# Side-chain swaps in a minibinder against RsfS

The target is ribosomal silencing factor RsfS from Chloroflexota.

Target sequence: METAEIARKIVNAALNKQASDILLLDLRDVCSFTDYFVICNGESERQLQAICDEVDNMLAKERISPRRQQGSISSGWVILDLGNIIVHIFAPQQREFYALEDMWDKGSTVVKIL

Starting binder: RKELREVLDEAEEADDDDEEVFDVLIEALSSYDSAPVRKRVRKFREHRRENGSAGAAPAIIVGFTELSMLLAQ

The predicted pose of the binder on its target:
């Protein structure tokens, strides 16, 4: 399964739990550390947990093991590092503060869902 | 390039080196004379301060990604 297809499935898993402000960024032309960012928001700790769980379930069904999971629901920023894809799940305050998409605006936006 | 991935993977295996990895990464990023980079460094330091040393890893992953982009220039 191609990396972009996996990234789109992650976007869909987040949508299933009503994540908002979803971005899929293609970084392959500007970065060698990873190929894609998936960035999304949940409005509450319960929703952040639900989004994380749904992404984890989708990855497990595809037999994909994250290299690491970092951050925390309580901090408002969770990272799933898959190597070629890095998934960011934010509370809205942290999403706005860190503004990761502004740093990598030279990448290509593949998906944008408000 | 894959060297940065290996550095991160090996540092995570050691777990007790997150503070050292963070400091090296911040120093490397700070060597670039760029307002956007300095802003990111300030935000990474604030994140570490608010979440403790063990909680610095999200900032480290993003920092490695940014360093990779800077080195590609």
């Amino acid at each position: 399964m191609e990396t972009a297809e996996i990234a789109r499935k992650i976007v869909n898993a987040a949508l299933n739990k009503q994540a908002s402000d979803i971005l899929l960024l293609d970084l392959r032309d500007v970065c060698s550390f990873t190929d894609y960012f998936v960035i999304c928001n949940g409005e509450s700790e319960r929703q952040l947990q639900a989004i994380c769980d749904e992404v984890d379930n989708m990855l497990a069904k595809e037999r994909i093991s994250p290299r690491r999971q970092q951050g925390s629901i309580s901090s408002g920023w969770v990272i799933l590092d898959l190597g070629n894809i890095i998934v960011h799940i934010f509370a809205p305050q942290q999403r706005e503060f860190y503004a990761l998409e502004d740093m990598w605006d030279k990448g290509s936006t593949v998906v944008k869902i408000l | 390039r894959k060297e940065l991935r290996e550095v991160l993977d090996e540092a995570e295996e050691a777990d007790d080196d997150d503070e050292e990895v963070f400091d090296v990464l911040i120093e490397a990023l700070s060597s670039y004379d760029s307002a956007p980079v300095r802003k990111r460094v300030r935000k990474f330091r604030e994140h570490r301060r608010e979440n403790g040393s063990a909680g610095a890893a999200p900032a480290i992953i993003v920092g490695f990604t940014e360093l990779s982009m800077l080195l590609a220039q």

All structures and outcomes here are computed by a model, and none has been tested experimentally.

## Helix 4 and its neighbours

The first variant makes two swaps in binder helix 4, A57G and S68A. Ala57 rests on target Gln70, while Ser68 hydrogen-bonds to target Ser32 and the backbone of Phe33. The predicted effect is strongly negative, with no reliable placement of the binder. Losing the serine hydroxyl or loosening the helix with glycine could be responsible. The starting design remains the reference, the best design so far.

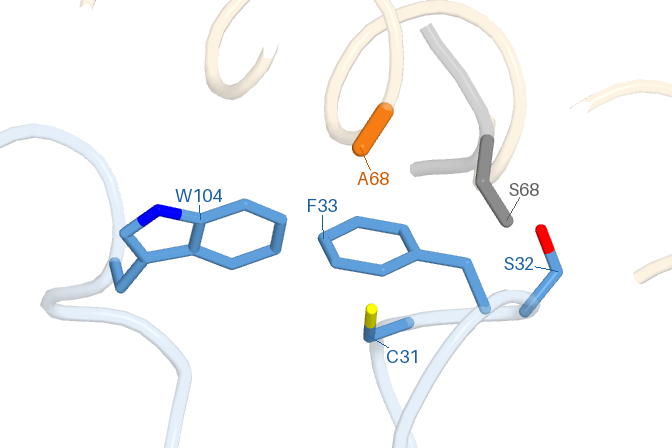
S68A near target Cys31, Ser32, Phe33 and Trp104, with the old side chain gray, the new one orange and target residues blue. Dashes in these pictures mark polar contacts in a single prediction; the text follows the consensus of the predictions, so the two can differ.

The next variant pairs A57G with E50R in helix 3, where Glu50 has no lasting target contact. It scores above the starting design and becomes the reference. Gly57 only grazes target Gln70, Arg50 finds no steady partner, and binder Arg40 and Ile61 lose contacts, so the interface does not explain the gain. Since glycine is tolerated here, S68A probably caused the earlier drop.

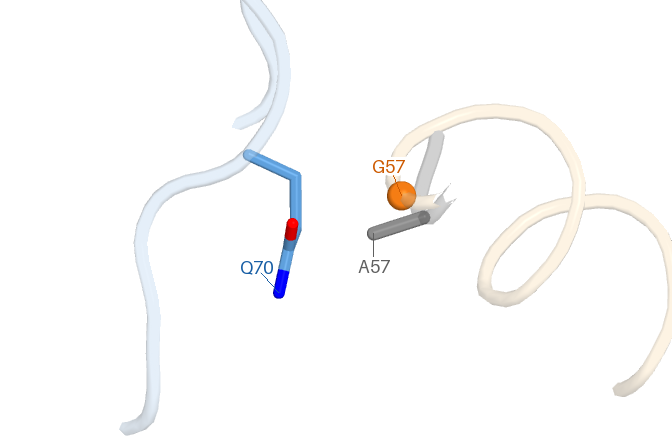
A57G beside target Gln70.

K39E changes a binder lysine with no stable partner, and T65A trims a threonine lying against target Phe37 and Trp104. Computed binding goes up, and both swaps are kept. Ala65 touches target Phe33 and Trp104, and binder Arg40 regains a hydrogen bond to the target's Tyr98 backbone. A small nonpolar residue may suit these aromatic surroundings, although Glu39, still without a partner, could also contribute.

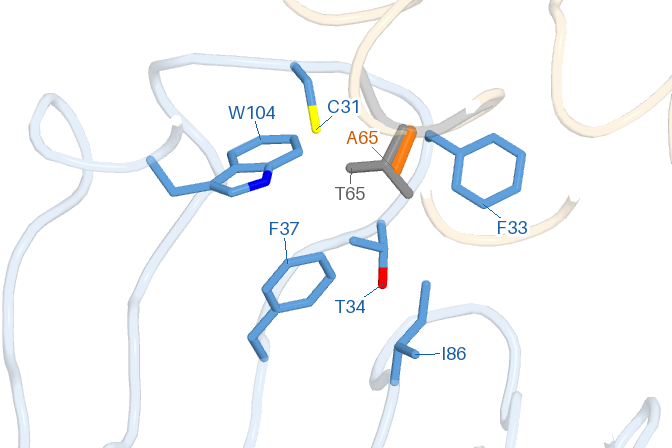
T65A among target Phe33, Phe37, Ile86 and Trp104.

F64Y and A65E alter neighbouring binder residues: both touch target Phe33, and Ala65 also meets Trp104. This variant is far less likely to bind, by the model, which cannot settle on a complex. Burying a carboxylate among aromatic rings is a plausible cause, though the tyrosine hydroxyl is not cleared.

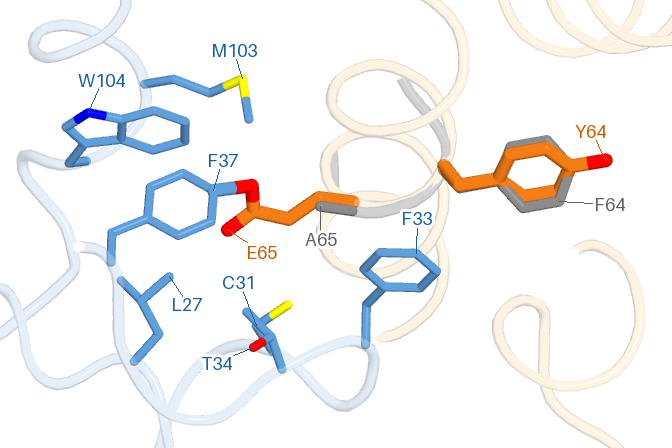
A65E and F64Y near target Phe33, Phe37 and Trp104.

P58E replaces a binder proline nestled against target Gln70, Gly71, Trp77 and Ile79. Computed binding falls sharply, leaving no trustworthy pose. Proline's compact ring probably fits this partly hydrophobic spot in a way that a flexible, charged chain cannot.

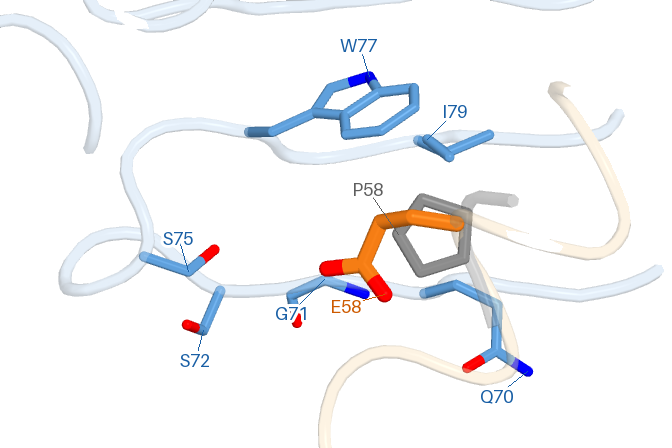
P58E with target Gln70, Gly71, Trp77 and Ile79.

## Helix 1 and the surrounding positions

In binder helix 1, E12Y replaces a glutamate that leans on target Arg68 and forms a salt bridge with it. The predicted effect is positive, and this variant becomes the reference. Tyr12 lies against both Arg68 and Gln70 of the target, while binder Leu8 loses touch with Arg68. The ring's broad surface apparently outweighs the salt bridge, perhaps because exposed ion pairs must compete with water.

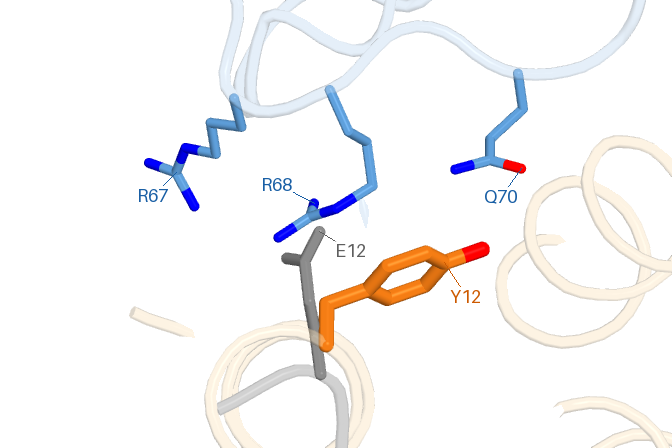
E12Y alongside target Arg67, Arg68 and Gln70.

L8V shortens a binder leucine touching target Phe33, and E46H changes a glutamate lying on target Phe97. The variant scores far below the reference. Both new residues keep those partners, but binder Arg5 loses its hydrogen bonds to the backbone of target Phe33 and Gly83. Valine, shorter and less suited to helices, may shift helix 1, although neither swap is tested alone.

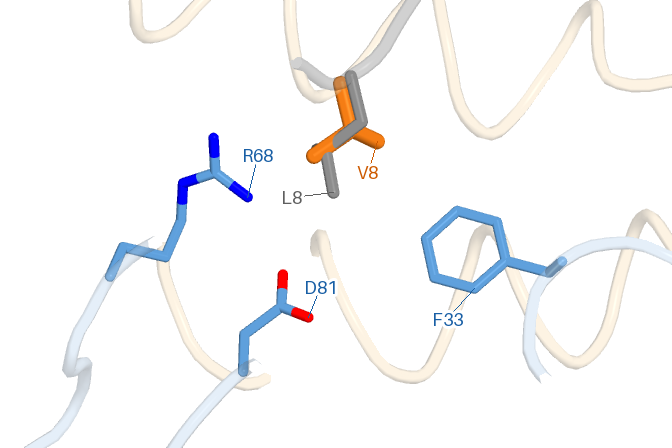
L8V near target Phe33, Arg68 and Asp81.

A59I enlarges a helix 4 residue that has no regular contact with the target. Computed binding is about unchanged, and the reference stays. Ile59 finds no partner either, so its bulk seems to add nothing. Binder Ser68 loses its hydrogen bonds to the target backbone without evident cost, suggesting that these particular bonds are not indispensable.

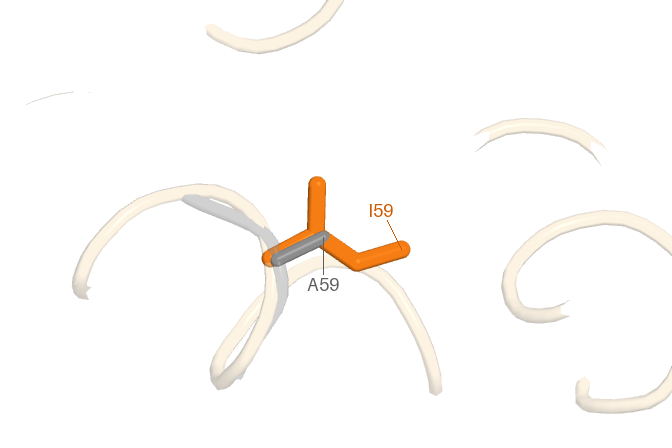
A59I, with no target residue close enough to draw.

D9E lengthens a binder aspartate that forms salt bridges with target Arg67 and Arg68. It comes with R40E, which reverses the charge of an arginine that touches target Leu100 and Met103 and hydrogen-bonds to the backbone of Tyr98 and Leu100. The predicted effect is severely negative, and no convincing complex emerges. R40E is the likelier cause, since glutamate cannot donate hydrogen bonds to backbone carbonyls, but D9E may contribute.

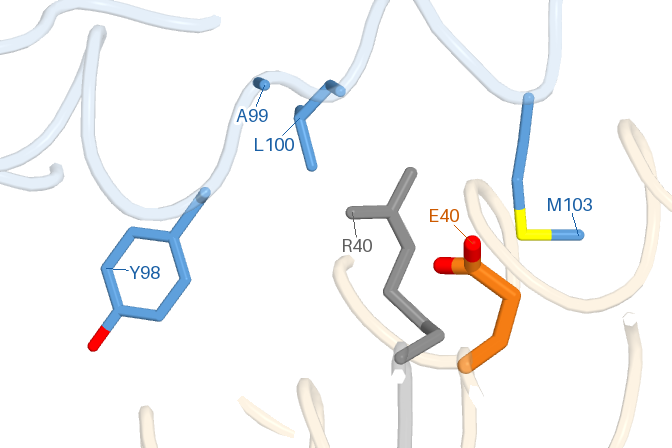
R40E, laid onto the earlier design's pose, near target Tyr98, Ala99, Leu100 and Met103.

## Around target Trp104 and the adjoining surface

Y12I replaces the binder ring on target Arg68 and Gln70. Alongside it, E66L replaces a glutamate that touches target Met103 and Trp104 and hydrogen-bonds to the latter. By the model, binding becomes much less likely. Ile12 reaches only Arg68, Leu66 keeps Trp104 without the hydrogen bond, and binder Arg40 lets go of target Leu100. Either swap could account for the drop.

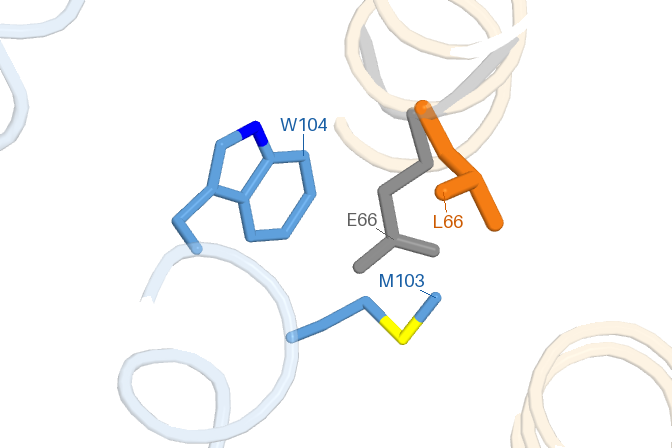
E66L beside target Met103 and Trp104.

V62T adds polarity where the binder meets target Trp77 and Leu100, and M69F swaps a methionine resting on target Met103 and Trp104. The variant scores about level with the reference and is not carried forward. Thr62, shaped much like valine, keeps both partners, while Phe69 holds Trp104 and trades Met103 for Val30. Both positions seem to allow some variation, unless opposing effects cancel.

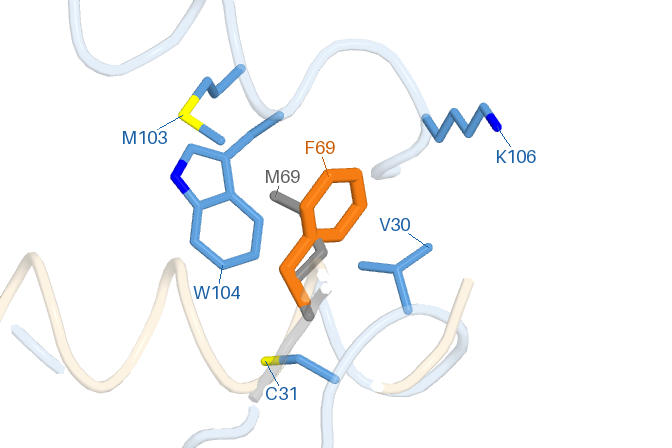
M69F among target Val30, Met103, Trp104 and Lys106.

K2V changes a binder loop residue that just brushes target Ser32, and E46R reverses the charge lying against target Phe97. The predicted effect is roughly neutral, so the reference stands. Val2 has no steady partner, and Arg46 still meets Phe97. That contact probably depends on the side chain's carbon stem more than its charge.

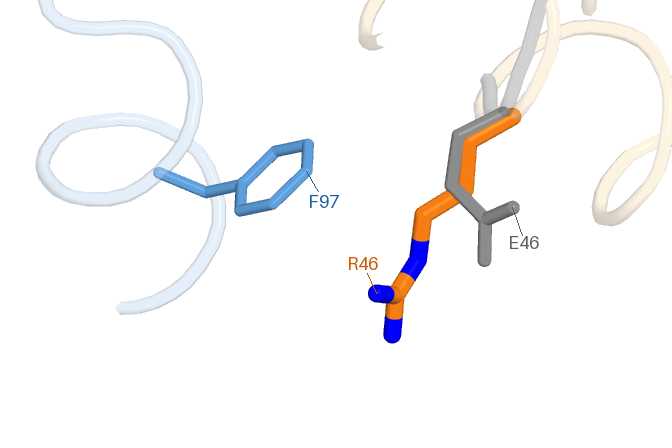
E46R next to target Phe97.

I61V shortens a binder isoleucine set among target Arg68, Gln70, Ile79 and Ile86, while A65V enlarges the alanine against target Phe33 and Trp104. Computed binding goes down steeply. Val61 retains only the isoleucines, and Val65 touches Phe33, Phe37 and Met103 instead of Trp104. Binder Asp9 also loses its salt bridge to target Arg68. Less bulk at one position and more at the other may reseat the binder, with the blame unresolved.

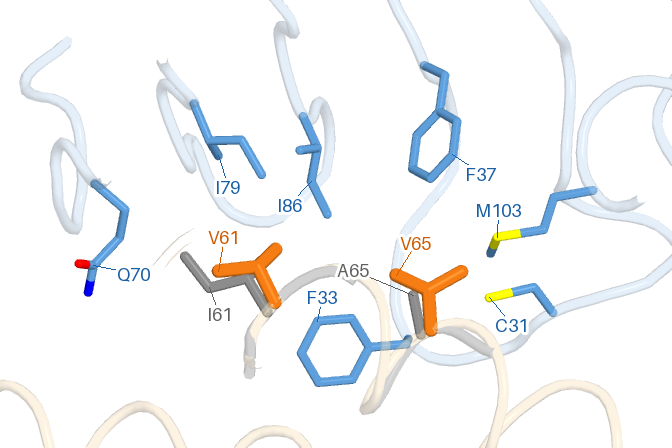
I61V and A65V near target Phe33, Phe37, Gln70, Ile79, Ile86 and Met103.

E66A, on its own, cuts back the binder glutamate that touches target Met103 and hydrogen-bonds to Trp104. This variant scores well below the reference, a large drop. Ala66 still touches both, but the hydrogen bond is gone, as is the one from binder Arg40 to target Leu100. Glutamate's polar tip therefore seems important, which would also fit the result with leucine.

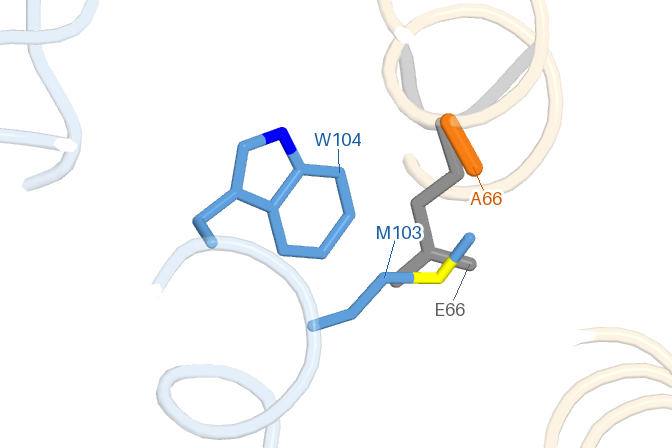
E66A facing target Met103 and Trp104.

P58F puts an aromatic ring in place of the binder proline against target Gln70, Gly71, Trp77 and Ile79, and E66S shortens the glutamate bonded to target Trp104. The predicted effect is heavily negative, with no dependable pose. Phenylalanine may crowd the proline's site, and serine may be too short to replace glutamate, but their effects cannot be separated.

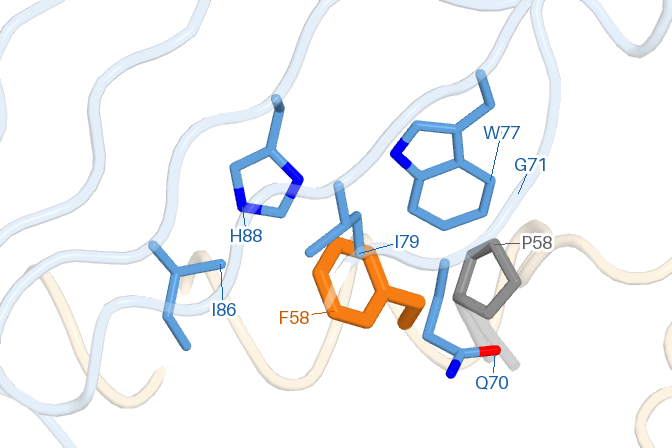
P58F, laid onto the earlier design's pose, among target Gln70, Gly71, Trp77, Ile79, Ile86 and His88.

## Helix 3 along the target's Tyr98 and Met103

H47E replaces a binder histidine that lies against target Trp77 and Tyr98 and hydrogen-bonds to the tyrosine. E66H accompanies it, again changing the partner of target Met103 and Trp104. The model rates this variant far less likely to bind. Glu47 keeps the bond to Tyr98 but loses Trp77, while His66 touches both old partners without a hydrogen bond. Binder Arg40 again releases target Leu100. The change at 66 may suffice to explain the drop, leaving the role of H47E uncertain.

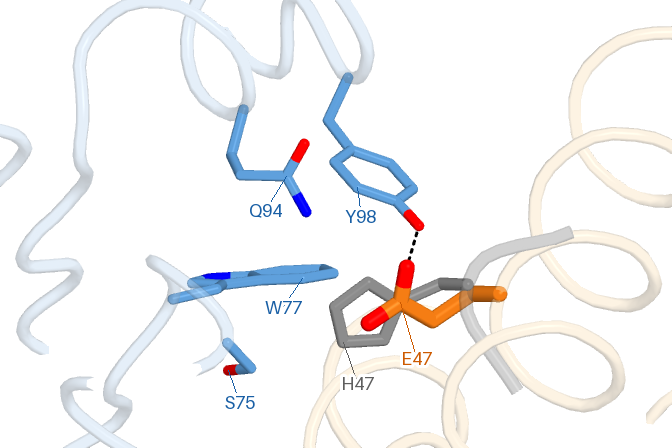
H47E near target Ser75, Trp77, Gln94 and Tyr98.

V37A shrinks a binder valine that only skims target Met103. Computed binding goes down, though less steeply. Ala37 skims Met103 too, but binder Arg40 loses its hydrogen bond to the target's Leu100 backbone. Valine may help position that arginine, one helical turn away.

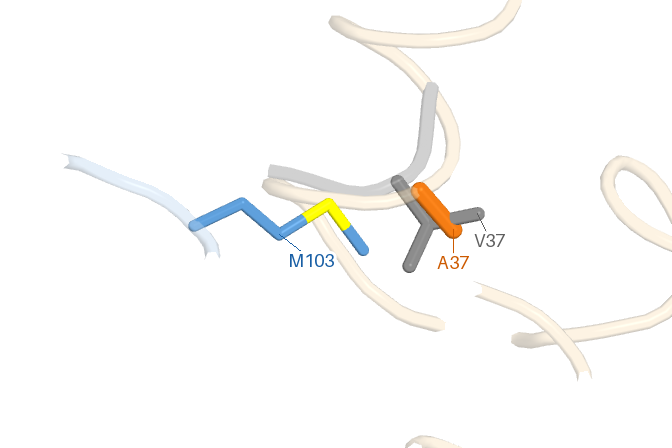
V37A beside target Met103.

## What RsfS wants from a binder

The best design carries E12Y, K39E, E50R, A57G and T65A. It scores far above the starting design, with a confidently predicted interface.

Final binder: RKELREVLDEAYEADDDDEEVFDVLIEALSSYDSAPVRERVRKFREHRRRNGSAGAGPAIIVGFAELSMLLAQ

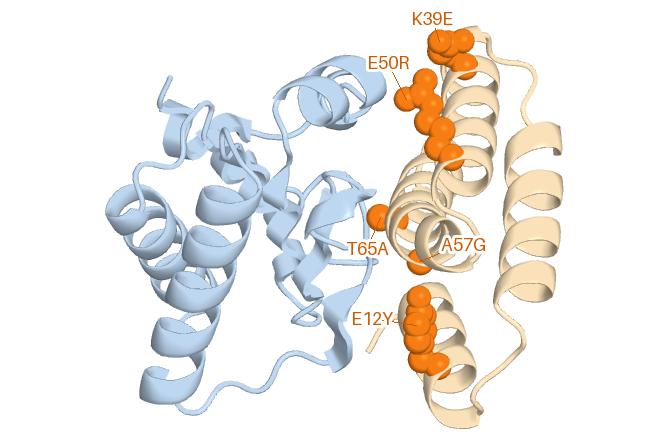
The whole final complex, with the target pale blue, the binder pale orange and side chains that differ from the start as orange spheres.

The predictions favor a closely fitted binder helix 4: compact Pro58 against target Trp77 and Ile79, full-length Ile61 over Ile79 and Ile86, and Phe64 and small Ala65 against Phe33. Its polar residues also appear to matter, with Glu66 hydrogen-bonding to target Trp104 and Ser68 beside target Ser32.

In binder helix 1, they favor tyrosine at 12 across target Arg68 and Gln70, while retaining Arg5, Leu8 and Asp9. In helix 3, they favor Arg40 donating hydrogen bonds to the target backbone, Val37 nearby, and His47 against target Trp77 and Tyr98. Binder positions 2, 59, 62 and 69 look more forgiving, and 46 accepts either glutamate or arginine.

The clearest swaps to avoid, by the model, are glutamate at binder position 58 and alanine at 66 or 37. Paired swaps also argue, less certainly, against bulk at 58, bulk or charge at 65, shorter side chains at 8 and 61, alanine at 68 and a negative charge at 40.